# Two helices against an Imm63 family immunity protein: a minibinder redesign, mutation by mutation

The target was an Imm63 family immunity protein from *Ottowia*, and the binder a 65-residue minibinder. Every structure and every outcome described here was computed; nothing was measured at the bench.

Target sequence: MNIDQIRQQIKAYGAMIDAPPQMLTVFDQPQGDGTPFVVVEEDDYRYIVEERGMIFEERKTKDVNLLMYWLMNIIIFKMACCYELANRESQRDPRRIIFAKELELFGIINKSWHQLKKSELDEILKNNPFDDEAMKRRLMR

Starting binder sequence: MRRRRRKARDFLDILLDLWEELIELLKEFEKRTKDPKERKKEEKRMNRLFGRFLRLFDNLEKKKR

In silico complex, binder last:
């Protein structure tokens, strides 16, 4: 796929989950603020996170579906965070709402991405379980 | 004595610190932004915080191995 085909597909995925259109821009140049940009090469796709001239992350794949998962991941994460802020449950770990919303949104797009995200979140929770007591202690500060 | 304070709860405390910063930025963004120049500055700050937040989760996933 070329960059324009990728952009069209991301817009289609965004429409499925009612994403704000301004979140759906796929950049091909660094933005300086941690927003990822994409480099389409002959055989590979590169996904680059850059902040003020420093590269914090670079991912490379031949699989355009994995590239689109990475691109949708930050969009869905932002949507899940905004959802949590609008639906906060006091004294509870905010990851409960964030992770549940991420799984919901990925699941609307396709089953494979839902399963991939669930596996990633289960791995996080294995070593860092939800902790409502930590949230309660912070509120008492 | 005070150096003992950075103990084993650091992940969730770091996550909640980042989350509180993001909350405050989003509240300020809703309140103050009619100036396009200021709006763009706040968007860049929010993008940086979202990026740090997301990278925190990615790092935790990778450390499992």
């Amino acid at each position: 796929m070329n960059i324009d085909q990728i952009r069209q597909q991301i817009k289609a995925y965004g429409a499925m989950i009612d994403a704000p259109p301004q979140m759906l821009t796929v950049f091909d140049q660094p933005q300086g603020d941690g927003t990822p940009f994409v480099v389409v090469e002959e055989d590979d796709y590169r996904y680059i996170v850059e902040e003020r001239g420093m590269i914090f992350e670079e991912r490379k794949t031949k699989d355009v579906n994995l590239l689109m998962y990475w691109l949708m991941n930050i969009i869905i994460f932002k949507m899940a965070c905004c959802y949590e802020l609008a639906n906060r449950e006091s004294q509870r770990d905010p990851r409960r709402i964030i992770f549940a919303k991420e799984l919901e949104l990925f699941g609307i797009i396709n089953k494979s991405w839902h399963q991939l995200k669930k596996s990633e979140l289960d791995e996080i929770l294995k070593n860092n379980p939800f902790d409502d007591e930590a949230m309660k202690r912070r509120l008492m500060r | 004595m005070r150096r003992r304070r950075r103990k084993a709860r650091d992940f969730l405390d770091i996550l909640l610190d980042l989350w509180e910063e993001l909350i405050e930025l989003l509240k300020e963004f809703e309140k103050r932004t009619k100036d396009p120049k200021e709006r763009k500055k706040e968007e860049k700050r929010m993008n940086r915080l979202f990026g740090r937040f997301l990278r925190l989760f990615d790092n935790l996933e990778k450390k499992k191995r």

The starting design laid two helices across the target. On helix 1, Leu12, Leu15 and Leu16 met the target's Pro94, Arg95, Ala134 and Met135, while Asp17 formed a salt bridge with the target's Arg138. Further along, Trp19 covered the target's Cys81, Leu85 and Ile98 and hydrogen-bonded to its Glu84, and Ile23 touched its Leu85.

Helix 2 began with Asn47 and Arg48 at the target's Asp33. Phe50, Phe53, Leu54 and Phe57 then ran over a greasy strip built around the target's Phe77, and Leu60 reached its Ile124. Arg52 and Arg55 paired with the target's Glu51. Near the end of the helix, Glu61 lay beside the target's Glu120 and Ile124.

## 1. Leucine 16 to lysine, lysine 44 to arginine, leucine 60 to isoleucine

Relative to the working design, the binder with leucine 16 to lysine, lysine 44 to arginine and leucine 60 to isoleucine was predicted to bind less well. Leu16 had rested on the target's Pro94, Met135 and Arg138, Lys44 on its Asp33, and Leu60 on its Ile124. The model of the new complex was too uncertain for its contacts to be read. A likely contributor was Lys16, which put a positive charge where a nonpolar side chain had sat beside the target's Arg138, but the three mutations were not separated. The starting design stayed in place.

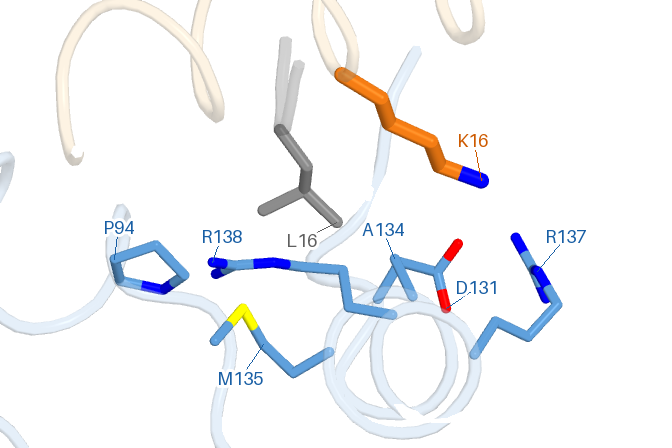
Close-up of leucine 16 to lysine, old side chain gray and new one orange, with the target's Pro94, Asp131, Ala134, Met135, Arg137 and Arg138 in blue. These views use one predicted model apiece and draw its polar contacts as dashes; the text counts only contacts that most of the models share.

## 2. Leucine 12 to glutamine, glutamate 20 to lysine

With leucine 12 to glutamine and glutamate 20 to lysine installed, the binder was predicted to prove inferior. Leu12 had covered the target's Asp131 and Ala134; Glu20 had only grazed its Arg138. The new placement was again unreliable, so the replacement contacts are unknown. Swapping a greasy side chain for a polar one at position 12, and a negative charge for a positive one near an arginine, could each have hurt. The working design was unchanged.

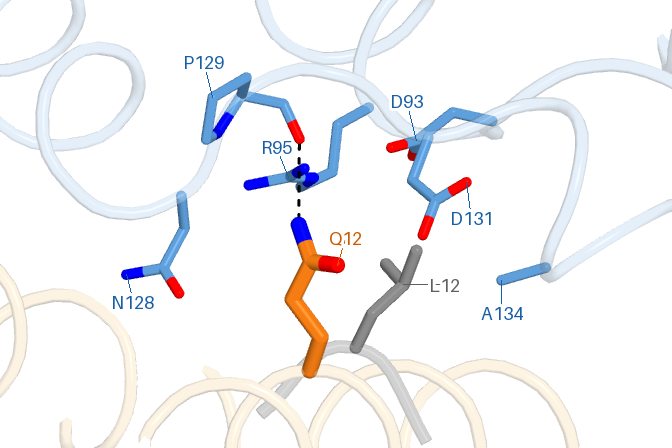
Close-up of leucine 12 to glutamine, with the target's Asp93, Arg95, Asn128, Pro129, Asp131 and Ala134.

## 3. Phenylalanine 11 to leucine

With phenylalanine 11 to leucine in place, predicted binding stayed level. Phe11 had lain against the target's Asn128, and the smaller Leu11 held no lasting contact. Elsewhere, the backbones of the binder's Leu60 and Glu61 picked up hydrogen bonds to the target's Asn128 and Asn127. Those gains may have offset the lost aromatic contact. The mutation was not carried forward.

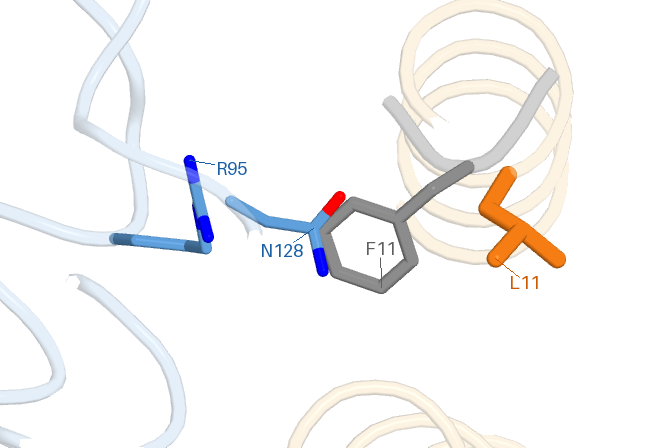
Close-up of phenylalanine 11 to leucine, with the target's Arg95 and Asn128.

## 4. Glutamate 61 to arginine

Carrying glutamate 61 to arginine, the binder was probably stronger than the working design. Glu61 had touched the target's Glu120 and Ile124 while facing Glu120 with like charge. Arg61 kept both contacts, added the target's Glu123, and turned the clash with Glu120 into a salt bridge. It also came near the target's Arg59, a smaller mismatch. Reversing the charge beside an acidic patch is the likely reason for the gain. This became the working design.

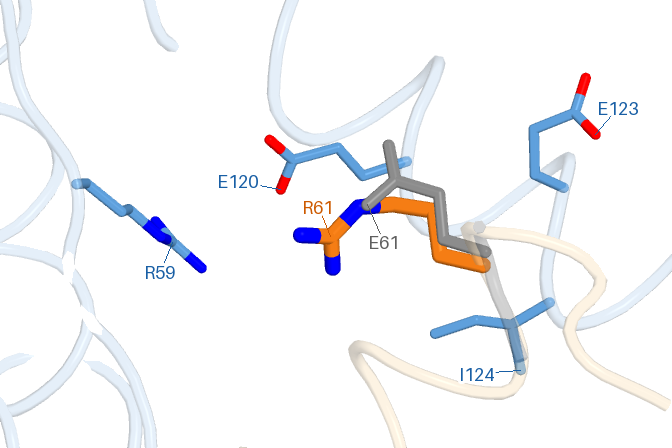
Close-up of glutamate 61 to arginine, with the target's Arg59, Glu120, Glu123 and Ile124.

## 5. Alanine 8 to serine

Carrying alanine 8 to serine, the binder was predicted to form an interaction with the target that matched that of the working design. Ala8, in the loop before helix 1, had made no steady contact; Ser8 settled against the target's Asn128. One small contact at the margin probably added too little to matter. The mutation was left out.

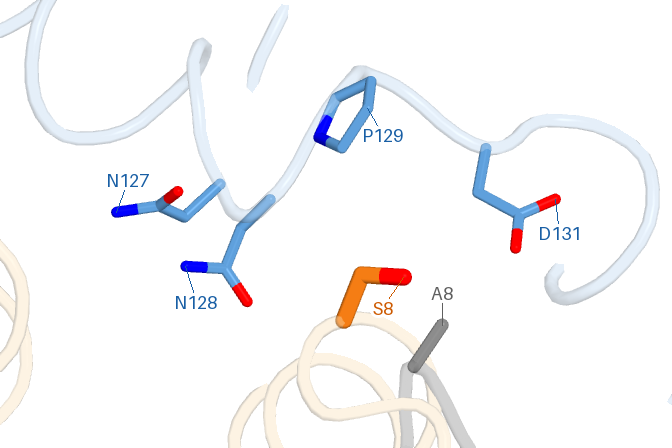
Close-up of alanine 8 to serine, with the target's Asn127, Asn128, Pro129 and Asp131.

## 6. Arginine 4 to glutamate

Relative to the working design, the binder with arginine 4 to glutamate was predicted to bind about equally well. Residue 4 lies in the leading loop and touched nothing on the target before or after. Even a full charge reversal seemed to go unnoticed there, presumably because the side chain was too far away. The working design stood.

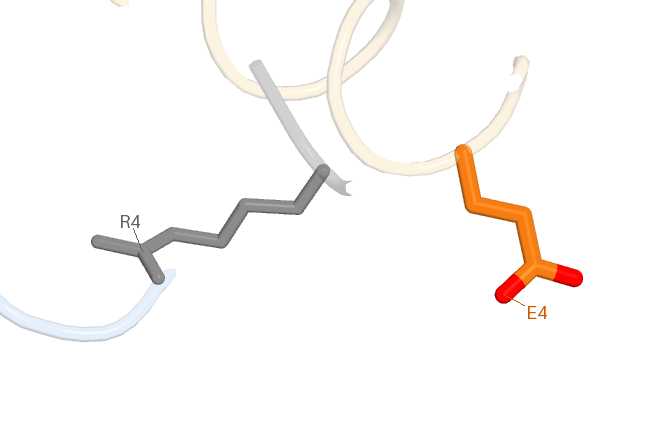
Close-up of arginine 4 to glutamate, the old binder laid onto the new pose, with no target residue close enough to be drawn.

## 7. Lysine 27 to phenylalanine

With lysine 27 to phenylalanine installed, the binder was predicted to prove inferior. Neither Lys27 nor Phe27, late in helix 1, made a steady contact with the target. The binder's Lys62 even gained a salt bridge with the target's Glu57. The contacts therefore do not explain the loss, and the mutation was dropped.

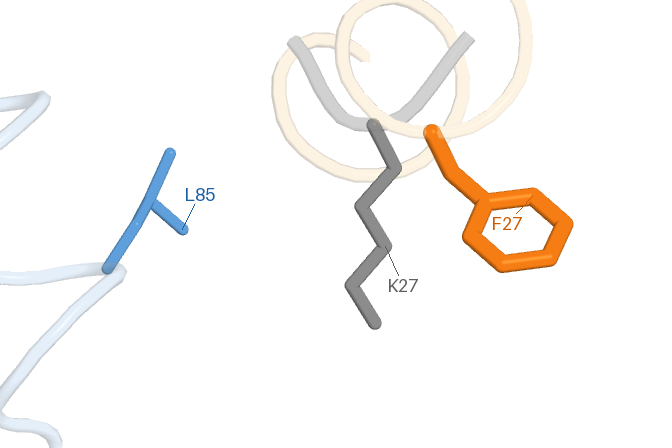
Close-up of lysine 27 to phenylalanine, with the target's Leu85.

## 8. Leucine 15 to methionine, leucine 54 to glutamate, phenylalanine 57 to tryptophan

With leucine 15 to methionine, leucine 54 to glutamate and phenylalanine 57 to tryptophan in place, predicted binding fell. Met15 kept the contact with the target's Arg95. Trp57 held the target's Phe77, Phe99 and Ile124, exchanging Arg95 for Ile98. Glu54 gained a hydrogen bond to the target's Asn73 and stayed on its Ile74, but lost its Phe77. A negative charge in that greasy spot may have been the costliest change, though the three arrived together. None was kept.

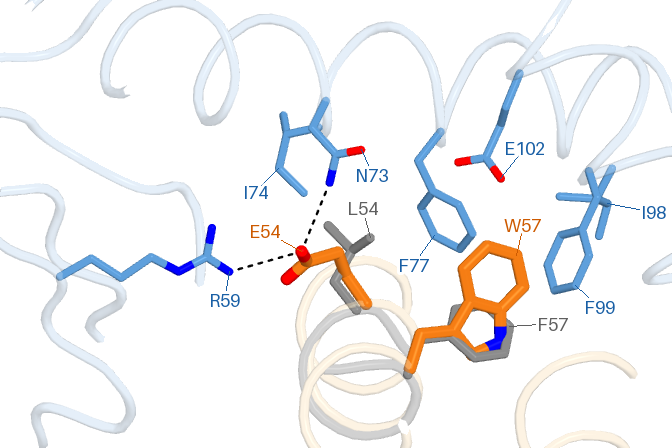
Close-up of phenylalanine 57 to tryptophan and leucine 54 to glutamate, with the target's Arg59, Asn73, Ile74, Phe77, Ile98, Phe99 and Glu102.

## 9. Arginine 2 to aspartate, aspartate 13 to glutamate, leucine 54 to arginine

Carrying arginine 2 to aspartate, aspartate 13 to glutamate and leucine 54 to arginine, the binder was probably no different from the working design. Residue 2 touched nothing either way, and Glu13 preserved Asp13's salt bridge with the target's Arg138. Arg54 kept Leu54's contacts with the target's Ile74 and Phe77 and added a salt bridge with its Glu57, at the price of sitting near its Arg59. That gain and that cost may have roughly cancelled. The working design did not change.

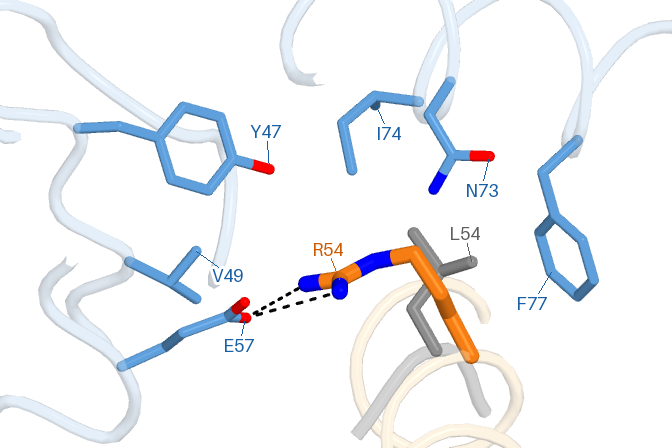
Close-up of leucine 54 to arginine, with the target's Tyr47, Val49, Glu57, Asn73, Ile74 and Phe77.

## 10. Phenylalanine 50 to methionine, phenylalanine 57 to serine

Carrying phenylalanine 50 to methionine and phenylalanine 57 to serine, the binder was predicted to form an interaction that matched that of the working design. Met50 stayed on the target's Phe77 and Lys78 but left its Cys81. Ser57 gave up most of what Phe57 had covered, merely brushing the target's Phe99 and Ile124. So much lost aromatic surface would ordinarily be expected to cost something, and the contacts do not show what made up for it. Neither mutation was adopted.

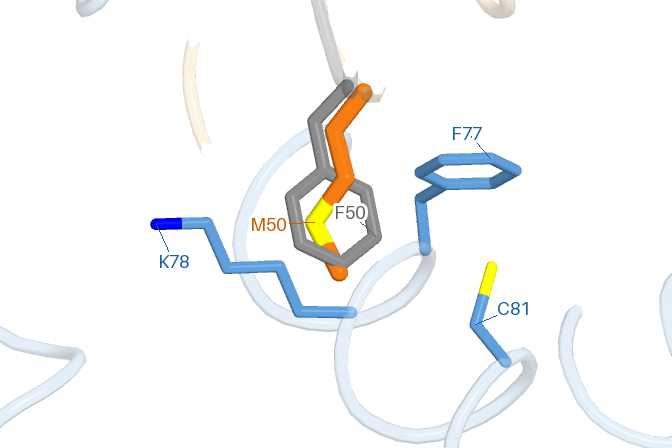
Close-up of phenylalanine 50 to methionine, with the target's Phe77, Lys78 and Cys81.

## 11. Leucine 15 to asparagine, leucine 60 to proline

Relative to the working design, the binder with leucine 15 to asparagine and leucine 60 to proline was predicted to bind less well. Leu15 had lain on the target's Arg95, and Leu60 on its Ile124 and Asn128. The modelled complex was too uncertain to show what replaced those contacts. Proline fits poorly inside a helix, so Pro60 may have disturbed the end of helix 2, but Asn15 could share the blame. Both were discarded.

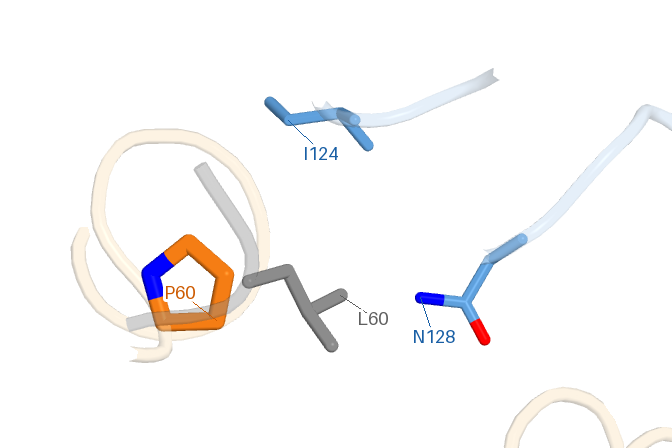
Close-up of leucine 60 to proline, with the target's Ile124 and Asn128.

## 12. Glutamate 20 to arginine, lysine 44 to proline, arginine 48 to glutamine

With glutamate 20 to arginine, lysine 44 to proline and arginine 48 to glutamine installed, the binder was predicted to prove inferior. Arg20 came close to two like charges, the target's Arg138 and Arg141. Pro44 still touched the target's Asp33 but could no longer offer a positive charge. Gln48 kept its backbone hydrogen bond to Asp33 and lost contact with the target's Glu51. Misplaced or missing charge is the likeliest common thread, with no way to apportion it. The working design held.

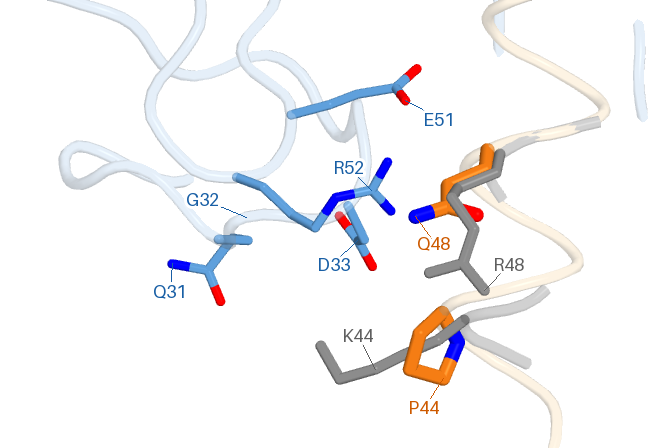
Close-up of arginine 48 to glutamine and lysine 44 to proline, with the target's Gln31, Gly32, Asp33, Glu51 and Arg52.

## 13. Isoleucine 23 to valine, phenylalanine 50 to lysine, leucine 60 to tyrosine

With isoleucine 23 to valine, phenylalanine 50 to lysine and leucine 60 to tyrosine in place, predicted binding fell by a large margin. Ile23 had touched the target's Leu85, Phe50 its Phe77, Lys78 and Cys81, and Leu60 its Ile124 and Asn128. No trustworthy placement emerged for the mutant. Lys50 would have brought a positive charge towards the target's Lys78 in place of an aromatic ring, a plausible but unisolated cause. All three were rejected.

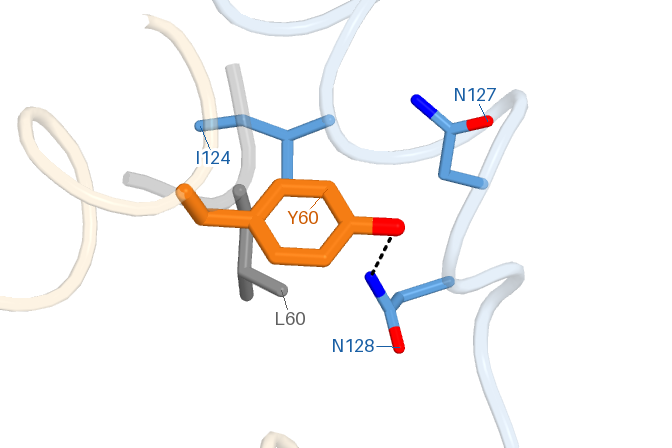
Close-up of leucine 60 to tyrosine, with the target's Ile124, Asn127 and Asn128.

## 14. Tryptophan 19 to arginine, isoleucine 23 to glutamate, arginine 65 to glutamine

Carrying tryptophan 19 to arginine, isoleucine 23 to glutamate and arginine 65 to glutamine, the binder was probably much stronger than the working design. Trp19 had covered the target's Cys81, Glu84, Pro94 and Ile98. Arg19 gave up Cys81 and Ile98 but formed a salt bridge with Glu84, despite lying near the target's Arg88. Glu23 kept Ile23's contact with the target's Leu85 and added a salt bridge with Arg88. Residue 65 touched nothing. The new charge pairs probably drove the gain, though their shares are unknown. All three mutations entered the working design.

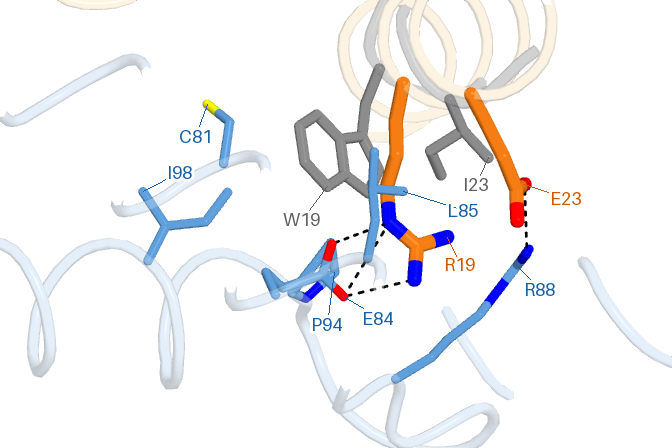
Close-up of tryptophan 19 to arginine and isoleucine 23 to glutamate, with the target's Cys81, Glu84, Leu85, Arg88, Pro94 and Ile98.

## 15. Leucine 15 to phenylalanine, leucine 54 to arginine

Carrying leucine 15 to phenylalanine and leucine 54 to arginine, the binder was predicted to form a stronger interaction than the working design. Leu15 had met only the target's Arg95; Phe15 instead covered its Glu84, Pro94 and Ile98. Arg54 held the target's Ile74 and Phe77 and paired with its Glu57. Asp17's salt bridge with the target's Arg138 disappeared. The larger ring at 15 and the added charge pair at 54 together probably outweighed that loss. Both were carried forward.

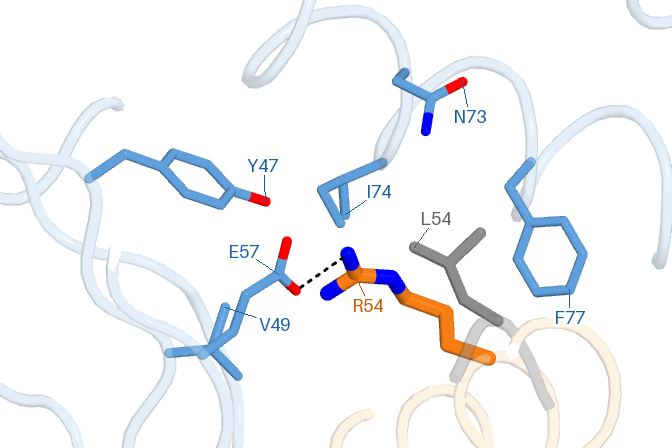
Close-up of leucine 54 to arginine, with the target's Tyr47, Val49, Glu57, Asn73, Ile74 and Phe77.

## 16. Alanine 8 to serine, aspartate 13 to glutamate, glycine 51 to alanine

Relative to the working design, the binder with alanine 8 to serine, aspartate 13 to glutamate and glycine 51 to alanine was predicted to bind less well. Ser8 touched nothing. Glu13 bridged both the target's Arg138 and its Arg141, where Asp13 had reached only Arg138, and Ala51 gained contact with the target's Gly34. Against that, Leu12 lost the target's Pro94 and Met135, and Phe15 moved off its Glu84. The lost nonpolar contacts of Leu12 may account for the drop, but no single mutation can be blamed. The working design remained.

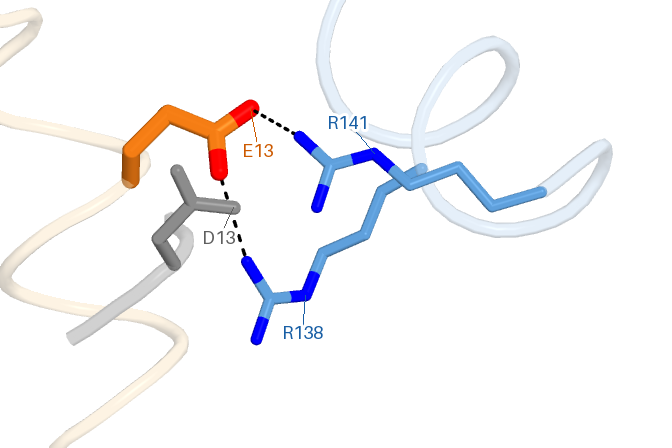
Close-up of aspartate 13 to glutamate, with the target's Arg138 and Arg141.

## 17. Arginine 6 to tyrosine, glutamate 38 to leucine

With arginine 6 to tyrosine and glutamate 38 to leucine installed, the binder was predicted to prove equivalent. Residue 6 sits in the leading loop and residue 38 early in helix 2, and neither met the target before or after. Their distance from the interface probably explains the indifference. Neither was taken up.

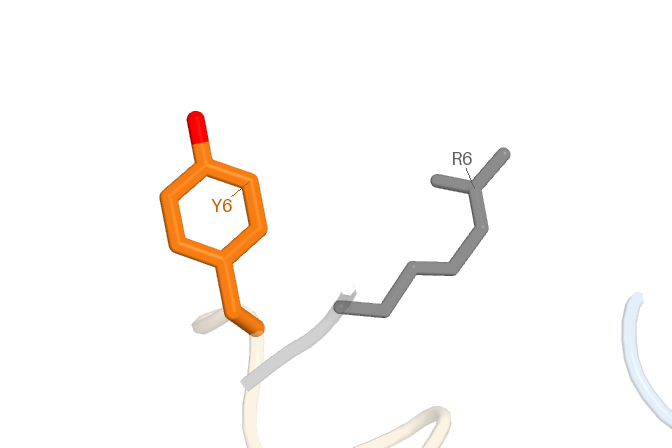
Close-up of arginine 6 to tyrosine, the old binder laid onto the new pose, with no target residue close enough to be drawn.

## 18. Alanine 8 to serine

With alanine 8 to serine in place, predicted binding fell by a large margin. This time neither Ala8 nor Ser8 made a steady contact. Asp17 regained its salt bridge with the target's Arg138, while Phe15 lost the target's Glu84. Those shifts do not explain so large a drop, nor why the same mutation had been neutral on an earlier working design. It was not retained.

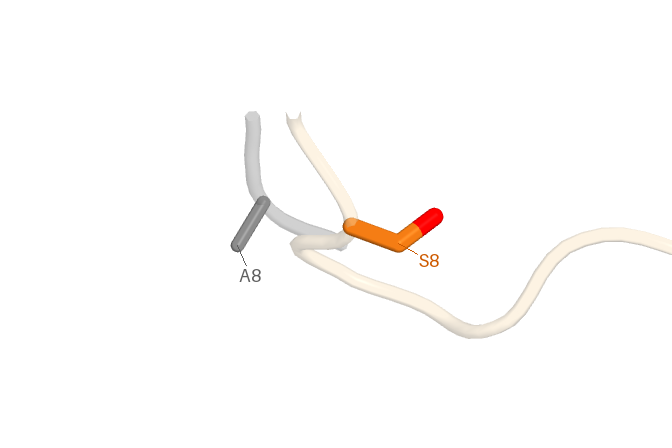
Close-up of alanine 8 to serine, the old binder laid onto the new pose, with no target residue close enough to be drawn.

## The final design

The best design overall was the one that joined phenylalanine 15 and arginine 54 to the earlier arginine 61, arginine 19, glutamate 23 and glutamine 65. It was predicted to bind far better than the starting design, with a confidently modelled interface.

Final binder sequence: MRRRRRKARDFLDIFLDLREELEELLKEFEKRTKDPKERKKEEKRMNRLFGRFRRLFDNLRKKKQ

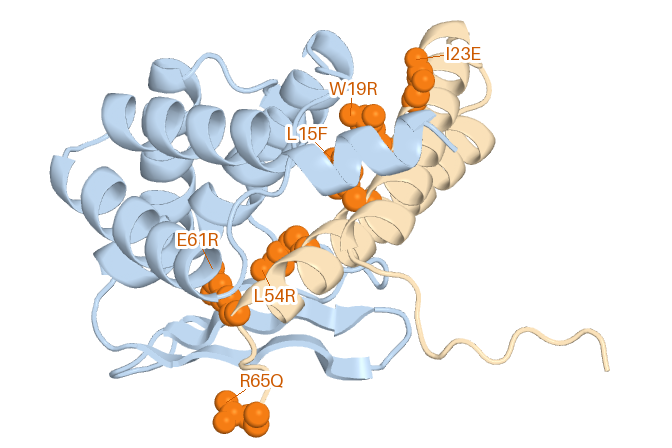
The whole final complex, target pale blue and binder pale orange, with the side chains that differ from the start as orange spheres.

## What this target wants from a binder

The predictions favor a binder that matches charge around the rim of the interface and keeps nonpolar side chains between. The clearest single lesson is at position 61, where arginine, set against the target's Glu120, replaced a repelling glutamate and improved the predicted binding on its own. Arginine 19 and glutamate 23, facing the target's Glu84 and Arg88, arrived together in the largest gain, so they are best treated as a pair. An acid at position 13 suits the target's Arg138; aspartate is the safer choice, since glutamate was never tested alone.

Helix 1 appears to want nonpolar side chains at 12 and 16, against the target's Pro94, Ala134 and Met135, and phenylalanine at 15 looks promising beside Pro94 and Ile98. On helix 2, leucine is the favored choice at 60: isoleucine, proline and tyrosine all appeared in designs predicted to be weaker, though always with other mutations. Position 54 seems to suit arginine, which can touch the target's Ile74 and Phe77 and still reach Glu57; its benefit was seen only alongside phenylalanine 15, and an earlier combination containing it was neutral. Phenylalanine at 50 and 57 fits the greasy strip, yet methionine and serine there together cost nothing in the predictions, so neither ring looks indispensable.

At the start of helix 2, the predictions support keeping Lys44, Asn47 and Arg48 near the target's Asp33 and Glu51. They advise against positive charge at position 20, near the target's Arg138, and at 16 or 50, with the caution that each was tested in company. Finally, absence of contact is no guarantee of safety: changes at 4 and 6 appeared harmless, but phenylalanine at 27 weakened the predicted binding, and serine at 8 went from neutral to strongly unfavorable as the rest of the binder changed.